The target is a heme-binding protein from Acetobacteraceae, possibly a single domain of it. Its site combines helix, loop and strand surfaces, and the binder is a nanobody (VHH).

Target sequence: MHTLYHRIDSAMTAIEAHSERYCCCVLNEQGQEILFFRSTEILPCSEGFSRAKAVTAHAFQLDTQTLLTISQITEAIKDTRYCFLAGGLIFPSPTGKTLFIGLSSDKPDSDHKAALAAAQALTSTEILP

Starting binder: QVQLQESGGGLVQAGGSLRLSCAASGSTDNIDQFGWYRQAPGKQRELVAVIFGSAEFDADSVKGRFTISRDNAKNTVYLQMDSLRPEDTAVYYCNARAVKGGFKEYWGQGTQVTVSS

Backbone model:
């Protein structure tokens, strides 16, 4: 099995195109956290938001940006485990391993795009020496 | 493994109704979620309705006008569109998601809905 750890530098570079201050959480298909990485300077609450976004994408099997368009769900569910803000992402890997990603940054309007960039960098199939 | 075929699109006058169908074939037993999305020219694709198991939701942009439903015996998902408006003009896509055995997502080819004033 390929380790995602070799791709973290690429993922950080990809996220930095969108925001320099962030937290990124990655869950496997069972909802277990397999990666967490962050910039050195961001508010500690962003750790919690990044994790909650990933948990939410996993629990609902939808990106949190999409869930925001269904007020019936976001208004009815009062559970502190969940964060319905954009930045929670389901990413089916080319290798067949789906990642559930949560990204929280100081530029929330870019969180979805940053999560997608991170996922693409983490799952790149480029051949390494 | 799963193929989705939309039908029922066409031209309809504003205020009218239309029913879209999405026939699912192949390995459909593990599908956990169906959805309808739409994309108007020059705009991003957006969700209009979703089913989680037996729970049915419509998106805020179409709230109260569109209803998603499923007929398990026919492996078919429907979108009932009532009180249609010109801004509902778009290509409508059926979507299915399966989680058992790893996440998989399937899309139909789309069906055009045009609402004239």
């Amino acid at each position: 099995m390929h380790t995602l750890y070799h791709r973290i530098d690429s993922a950080m570079t990809a996220i930095e195109a969108h925001s320099e201050r962030y937290c990124c959480c990655v869950l496997n298909e069972q909802g277990q956290e397999i990666l967490f990485f962050r910039s050195t300077e961001i508010l500690p609450c962003s750790e919690g938001f990044s994790r909650a976004k990933a948990v939410t994408a996993h629990a609902f099997q939808l990106d949190t940006q999409t869930l925001l368009t269904i007020s019936q769900i976001t208004e009815a569910i009062k559970d502190t485990r969940y964060c319905f803000l954009a930045g929670g992402l389901i990413f089916p890997s080319p290798t067949g391993k789906t990642l559930f990603i949560g990204l929280s940054s100081d530029k929330p309007d870019s969180d979805h795009k940053a999560a997608l960039a991170a996922a693409q960098a983490l799952t790149s199939t480029e051949i390494l020496p | 493994q799963v193929q989705l075929q939309e039908s029922g699109g066409g031209l309809v006058q504003a205020g009218g109704s239309l029913r879209l169908s999405c026939a699912a074939s192949g390995s459909t037993d593990n599908i956990d979620q169906f959805g309808w999305y739409r994309q108007a020219p020059g705009k991003q694709r957006e969700l209009v309705a979703v089913i989680f198991g037996s729970a049915e939701f419509d998106a805020d942009s179409v709230k109260g006008r569109f209803t998603i439903s499923r007929d398990n015996a026919k492996n078919t998902v429907y979108l009932q569109m009532d009180s249609l408006r010109p801004e509902d003009t778009a290509v409508y896509y059926c979507n299915a998601r399966a989680v058992k055995g790893g996440f998989k997502e399937y899309w139909g080819q789309g069906t055009q809905v045009t609402v004239s004033s």

Numbering is sequential along each chain and follows no antibody scheme. Initially, the binder's CDR1, CDR2 and framework meet the target between F60 and I73, while CDR3 reaches target Q61, I90, P92 and T98. All structures and effects come from computation and not from experiment. Each variant is compared with the template, the best design so far.

## Variant 1

The mutation is F to L at position 57 in CDR2, where the phenylalanine packs against target I70, Q72 and I73. In short, predicted binding is about unchanged, and the template stays. Leucine keeps these contacts, and binder D58 gains a backbone hydrogen bond to target Q72. The aromatic ring appears dispensable.

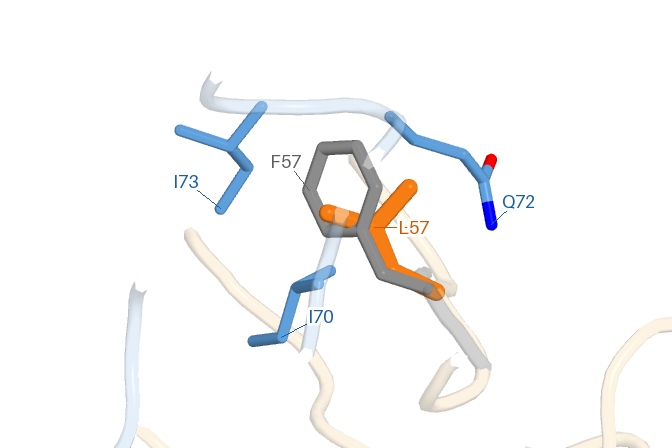
F to L at position 57 beside target I70, Q72 and I73, with the old side chain gray, the new one orange and target residues blue. Here and below, any dashes link polar atoms that lie close in one sampled model; the discussion ignores those that don't recur across predictions.

## Variant 2

Q to M at position 33 in CDR1 accompanies R to L at position 97 in CDR3. The original residues hydrogen-bond to the backbone of target F60 and Q61, respectively, and Q33 also touches target L62. Binding is expected to decrease relative to the template. No reliable pose emerges. Neither new side chain can donate those bonds, a plausible cause, although their effects are not separated.

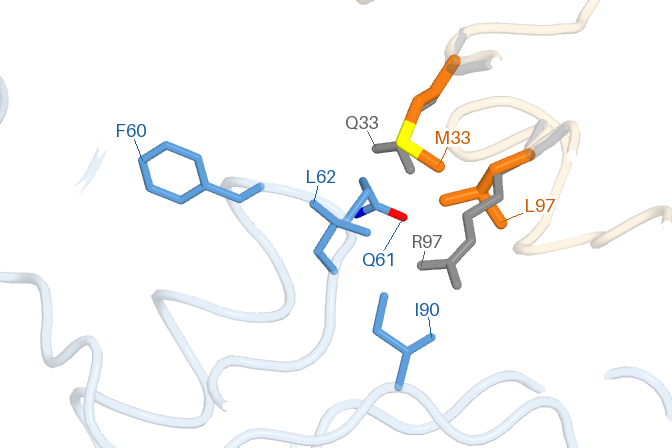
Q to M at position 33 and R to L at position 97, overlaid on the template pose near target F60, Q61, L62 and I90.

## Variant 3

F to N at position 57 replaces the ring lying against target I70, Q72 and I73. This binder is predicted to underperform the template by a wide margin, and its placement is uncertain. Since leucine is tolerated, the likely problem is a polar amide against two isoleucines.

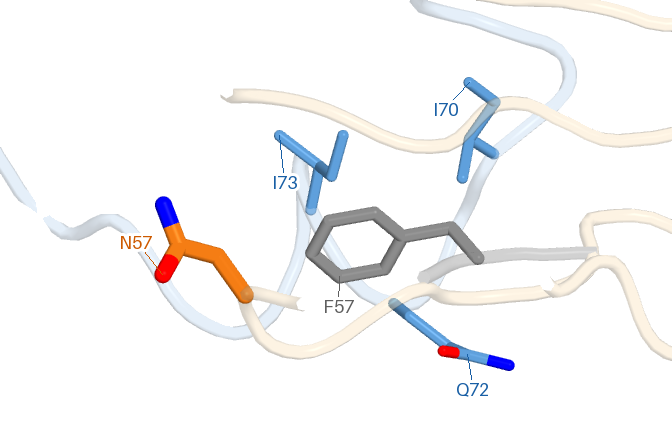
F to N at position 57, overlaid on the template pose near target I70, Q72 and I73.

## Variant 4

F to D at position 103 alters the CDR3 residue resting on target I90, P92 and T98. Computed binding is greatly diminished, with no dependable pose. Aspartate probably covers too little of this largely nonpolar patch, and its charge is costly to bury.

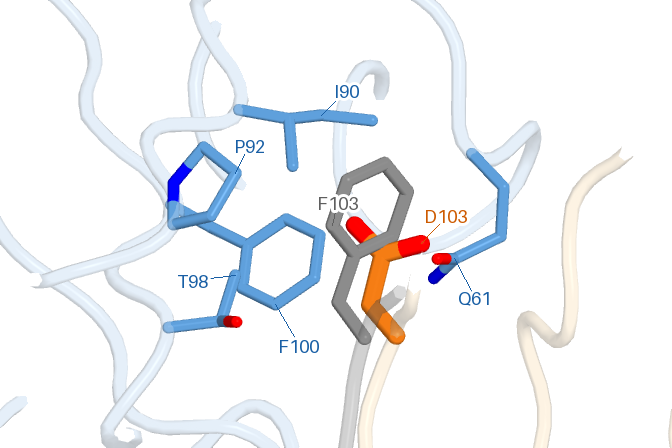
F to D at position 103, overlaid on the template pose near target I90, P92 and T98.

## Variant 5

A to S at position 59 in CDR2 is paired with V to I at position 99 in CDR3. The alanine grazes target T69, and the valine packs against target Q61. The predicted effect is roughly neutral, and neither mutation is kept. Both conservative replacements repeat the old contacts without adding any.

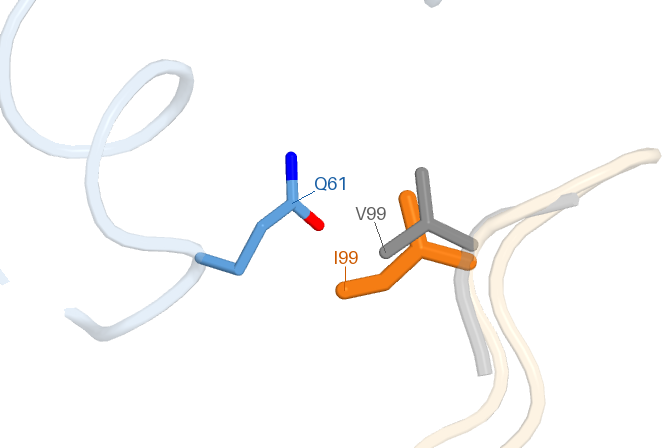
V to I at position 99 beside target Q61.

## Variant 6

F to V at position 52 in CDR2 comes with R to K at position 97. The phenylalanine contacts target F60, L62 and I73, and the arginine bonds to the target Q61 backbone. The variant is expected to bind much more weakly than the template, and it cannot be placed reliably. Both side chains are shorter and may miss their partners, but either could be responsible.

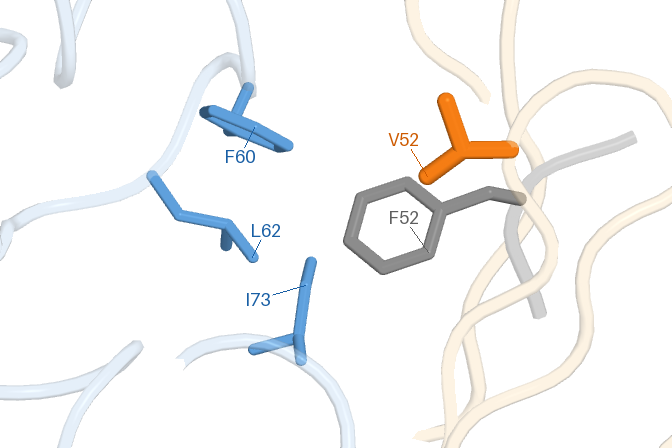
F to V at position 52 beside target F60, L62 and I73.

## Variant 7

The mutations are F to W at position 52 and D to Y at position 58, both in CDR2. F52 sits against target F60, L62 and I73, while D58 hydrogen-bonds to target Q72. The upshot is far worse predicted binding, without a trustworthy pose. Tryptophan may crowd the hydrophobic cluster, or tyrosine may disrupt the bond to Q72.

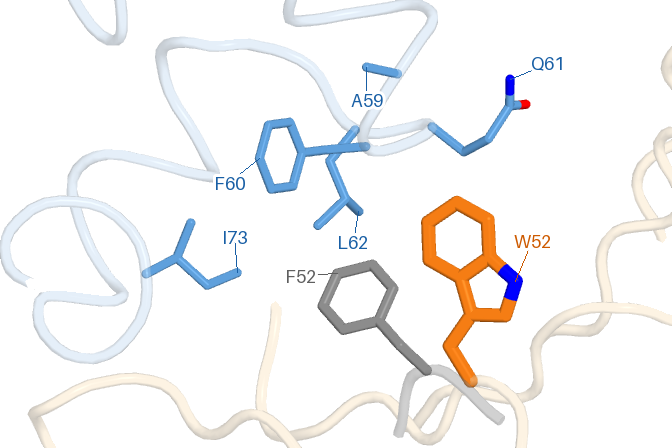
F to W at position 52 beside target F60, L62 and I73.

## Variant 8

A to H at position 59 enlarges a residue that only brushes target T69. Binding is expected to fall below that of the template, and the pose is unresolved. Serine is tolerated here, so there may be room only for small side chains.

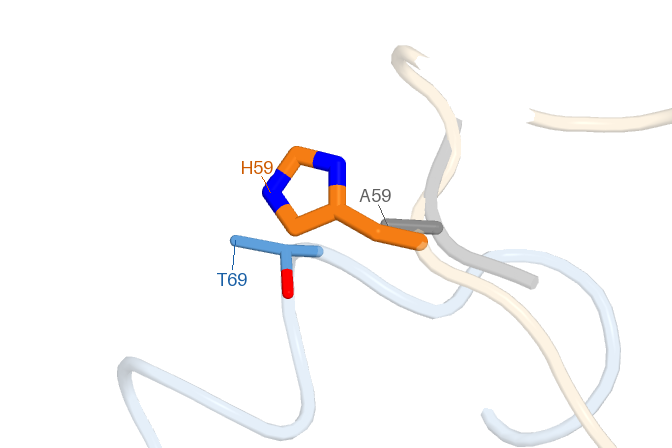
A to H at position 59 beside target T69.

## Variant 9

F to Y at position 57 joins F to L at position 103. The first ring contacts target I70, Q72 and I73, and the second target I90, P92 and T98. This binder is predicted to fall far short of the template and has no reliable placement. A hydroxyl may suit the isoleucines poorly, and leucine may underfill the other patch, but neither effect is isolated.

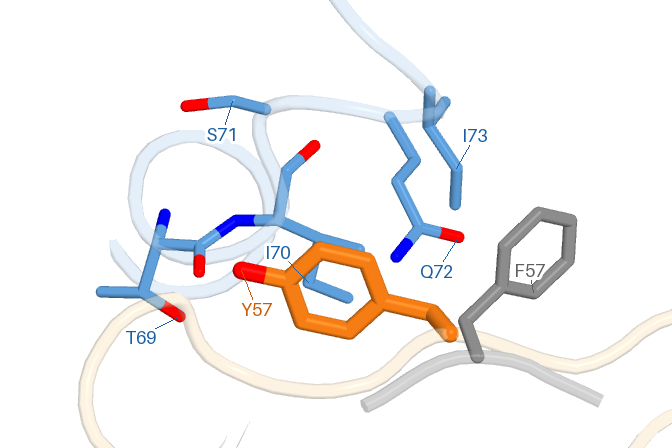
F to Y at position 57, overlaid on the template pose near target I70, Q72 and I73.

## Variant 10

R to K at position 97, now alone, changes the residue bonded to the target Q61 backbone. Modelled binding is sharply diminished, and no convincing pose is found. Positive charge appears insufficient, and the reach and geometry of the guanidinium group probably matter. This mutation could explain variant 6 by itself, leaving valine at position 52 unjudged.

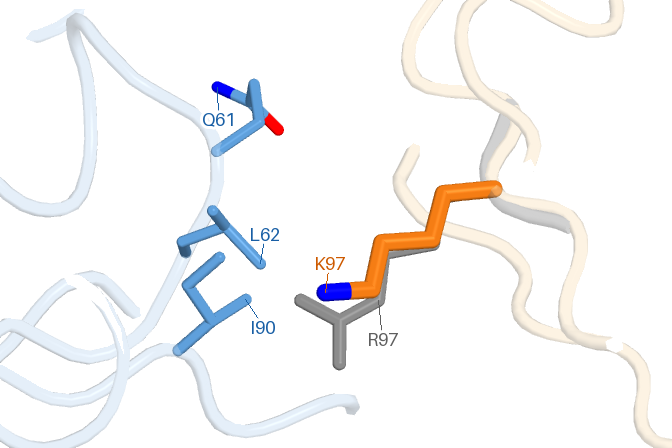
R to K at position 97, overlaid on the template pose near target Q61, L62 and I90.

## Variant 11

F to R at position 52 is combined with F to L at position 103. These rings cover target F60, L62 and I73, and target I90, P92 and T98, respectively. The predicted effect on binding is unfavorable.

The pose shifts. Binder R52 bonds to the target Q61 backbone and touches I90, while binder L103 packs against target F91, P92 and Q120 and makes backbone hydrogen bonds to Q120 and T123. Binder R97 gains a salt bridge to target D63, and binder D32 and F57 reach target P92 and L62, respectively. However, binder Q33 loses its bond to target F60, and F57 leaves target I70 and Q72. The new contacts apparently do not repay those lost.

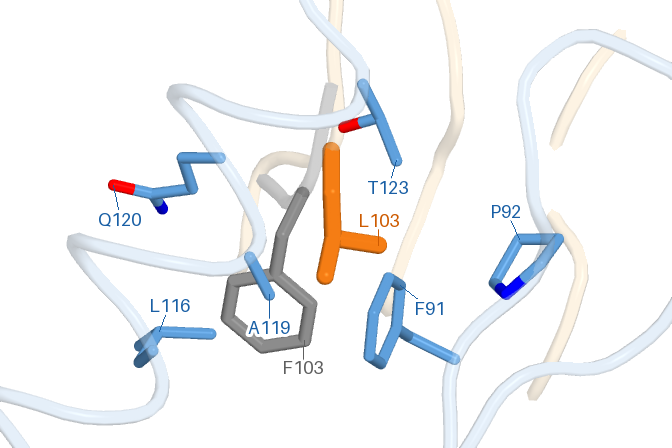
F to L at position 103, with the template overlaid on the new pose near target F91, P92, Q120 and T123.

## Variant 12

F to L at position 57 is paired with V to N at position 99. The phenylalanine contacts target I70, Q72 and I73, and the valine target Q61. The variant is expected to bind more strongly and becomes the template, with both mutations.

Binder L57 and D58 behave as in variant 1. N99 still touches target Q61 and adds a hydrogen bond to the backbone of target E29, to which binder F103 now also makes a backbone bond. Because the leucine alone is neutral, the gain probably comes from asparagine, whose amide can bond where valine and isoleucine cannot.

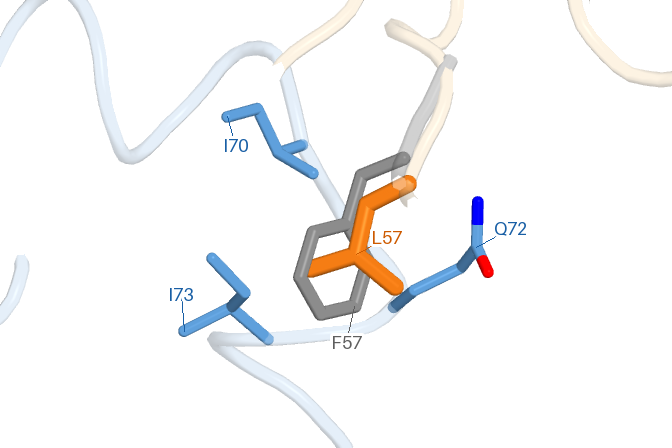
F to L at position 57 beside target I70, Q72 and I73.

## Variant 13

Q to G at position 33 accompanies A to Y at position 59. The glutamine bonds to the target F60 backbone, and the alanine lightly touches target T69. In brief, predicted binding is much worse, and the pose is uncertain. Glycine removes the bonding side chain, and tyrosine adds bulk where histidine is already unfavorable, so both may contribute.

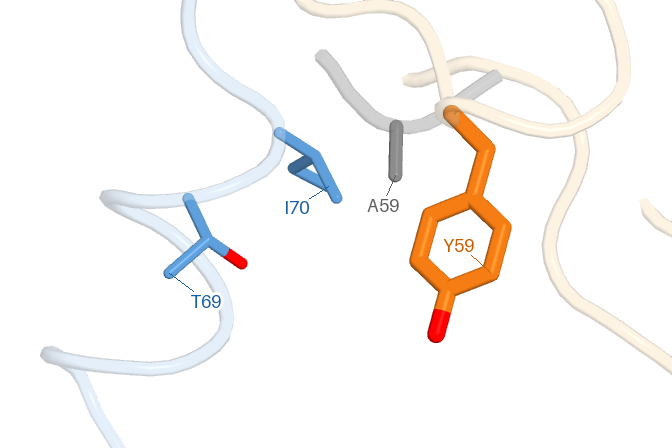
A to Y at position 59 beside target T69 and I70.

## Variant 14

The mutation is F to Y at position 103. In the template, this residue packs against target Q61, I90, P92 and T98 and makes a backbone bond to E29. Binding is expected to increase, and the mutation is carried forward.

Tyrosine retains the bond and the I90 and T98 contacts, exchanging Q61 and P92 for packing on target E29 and F100. At target Q61, binder D32 gains a hydrogen bond and binder N99 loses its contact. No bond is seen for the hydroxyl, so the benefit may lie in a better-seated ring.

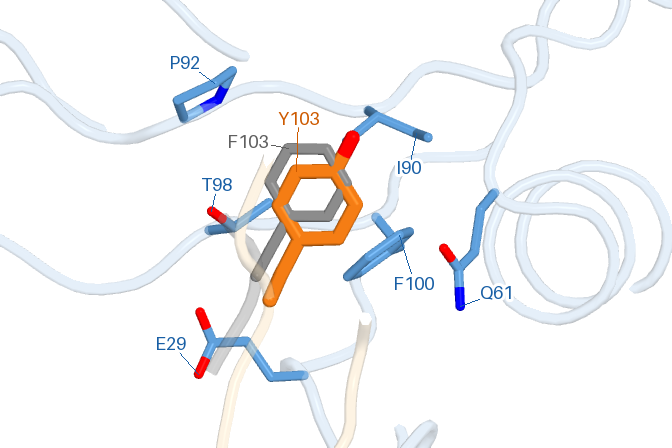
F to Y at position 103 among target E29, I90, T98 and F100.

## Variant 15

F to M at position 52 comes with G to S at position 102 in CDR3. The phenylalanine now contacts target F60 and I73, and the glycine skims target E29. This binder is predicted to outperform the template and replaces it, keeping both mutations.

M52 touches target L62 as well as F60 and I73. S102 remains marginal, but neighboring binder G101 gains a backbone hydrogen bond to target Q30. Flexible methionine may fit the cluster better, and serine may steady the loop, though their contributions cannot be separated.

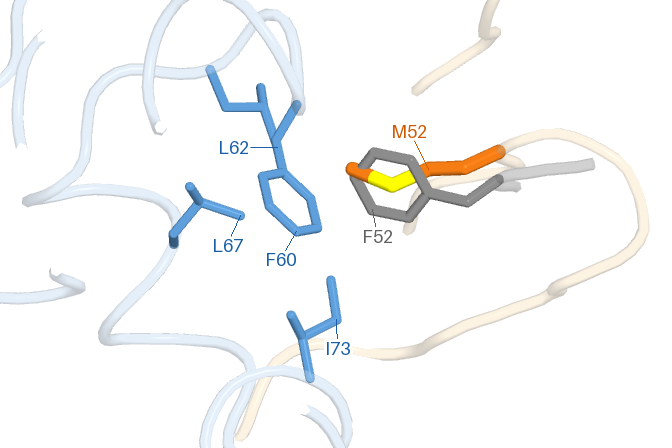
F to M at position 52 beside target F60, L62 and I73.

## Variant 16

R to V at position 97 replaces the arginine that packs against target Q61 and bonds to its backbone. Computed binding is greatly diminished, no reliable pose emerges, and the template stays. Valine lacks both length and a side-chain donor, consistent with the lysine and leucine results.

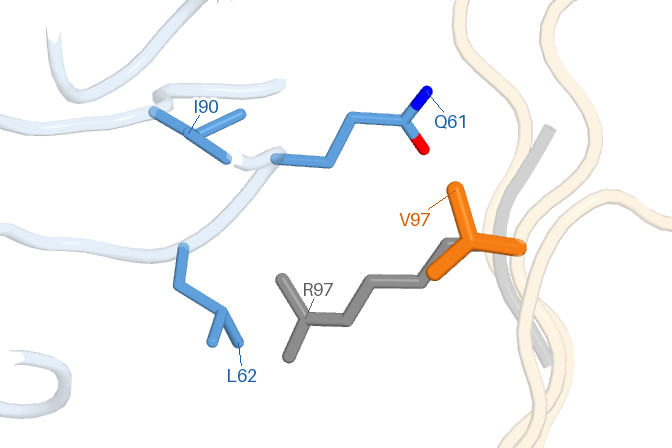
R to V at position 97, overlaid on the template pose near target Q61, L62 and I90.

## Final design

The best design is variant 15, which carries M52, L57, N99, S102 and Y103. Its modelled interface is confident, and it is predicted to bind far better than the starting binder.

Final sequence: QVQLQESGGGLVQAGGSLRLSCAASGSTDNIDQFGWYRQAPGKQRELVAVIMGSAELDADSVKGRFTISRDNAKNTVYLQMDSLRPEDTAVYYCNARANKGSYKEYWGQGTQVTVSS

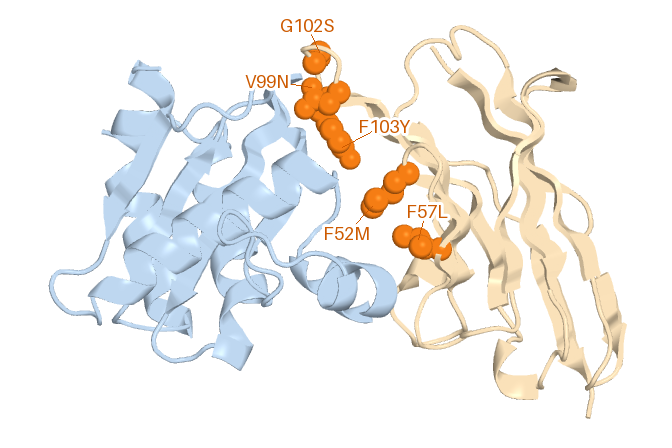
The final complex, with the target pale blue, the binder pale orange and side chains that differ from the start as orange spheres.

## What the target favors

The predictions favor hydrophobic packing flanked by hydrogen bonds, many to the target backbone. Methionine at binder position 52 suits target F60, L62 and I73, leucine or phenylalanine at 57 suits I70 and I73, and an aromatic residue at 103, preferably tyrosine, covers I90, T98 and F100.

Among polar residues, the predictions favor arginine at binder position 97 for the target Q61 backbone and asparagine at 99 for the E29 backbone. Binder Q33 and D58 bond to target F60 and Q72 and seem worth keeping, although neither is mutated alone. Framework L47 packs against target T66 and I70, and framework D60 bonds to T69 and S71, but both are untested.

The predictions disfavor replacing R97, even with lysine, placing a small polar or charged side chain at 57 or 103, and adding bulk at 59.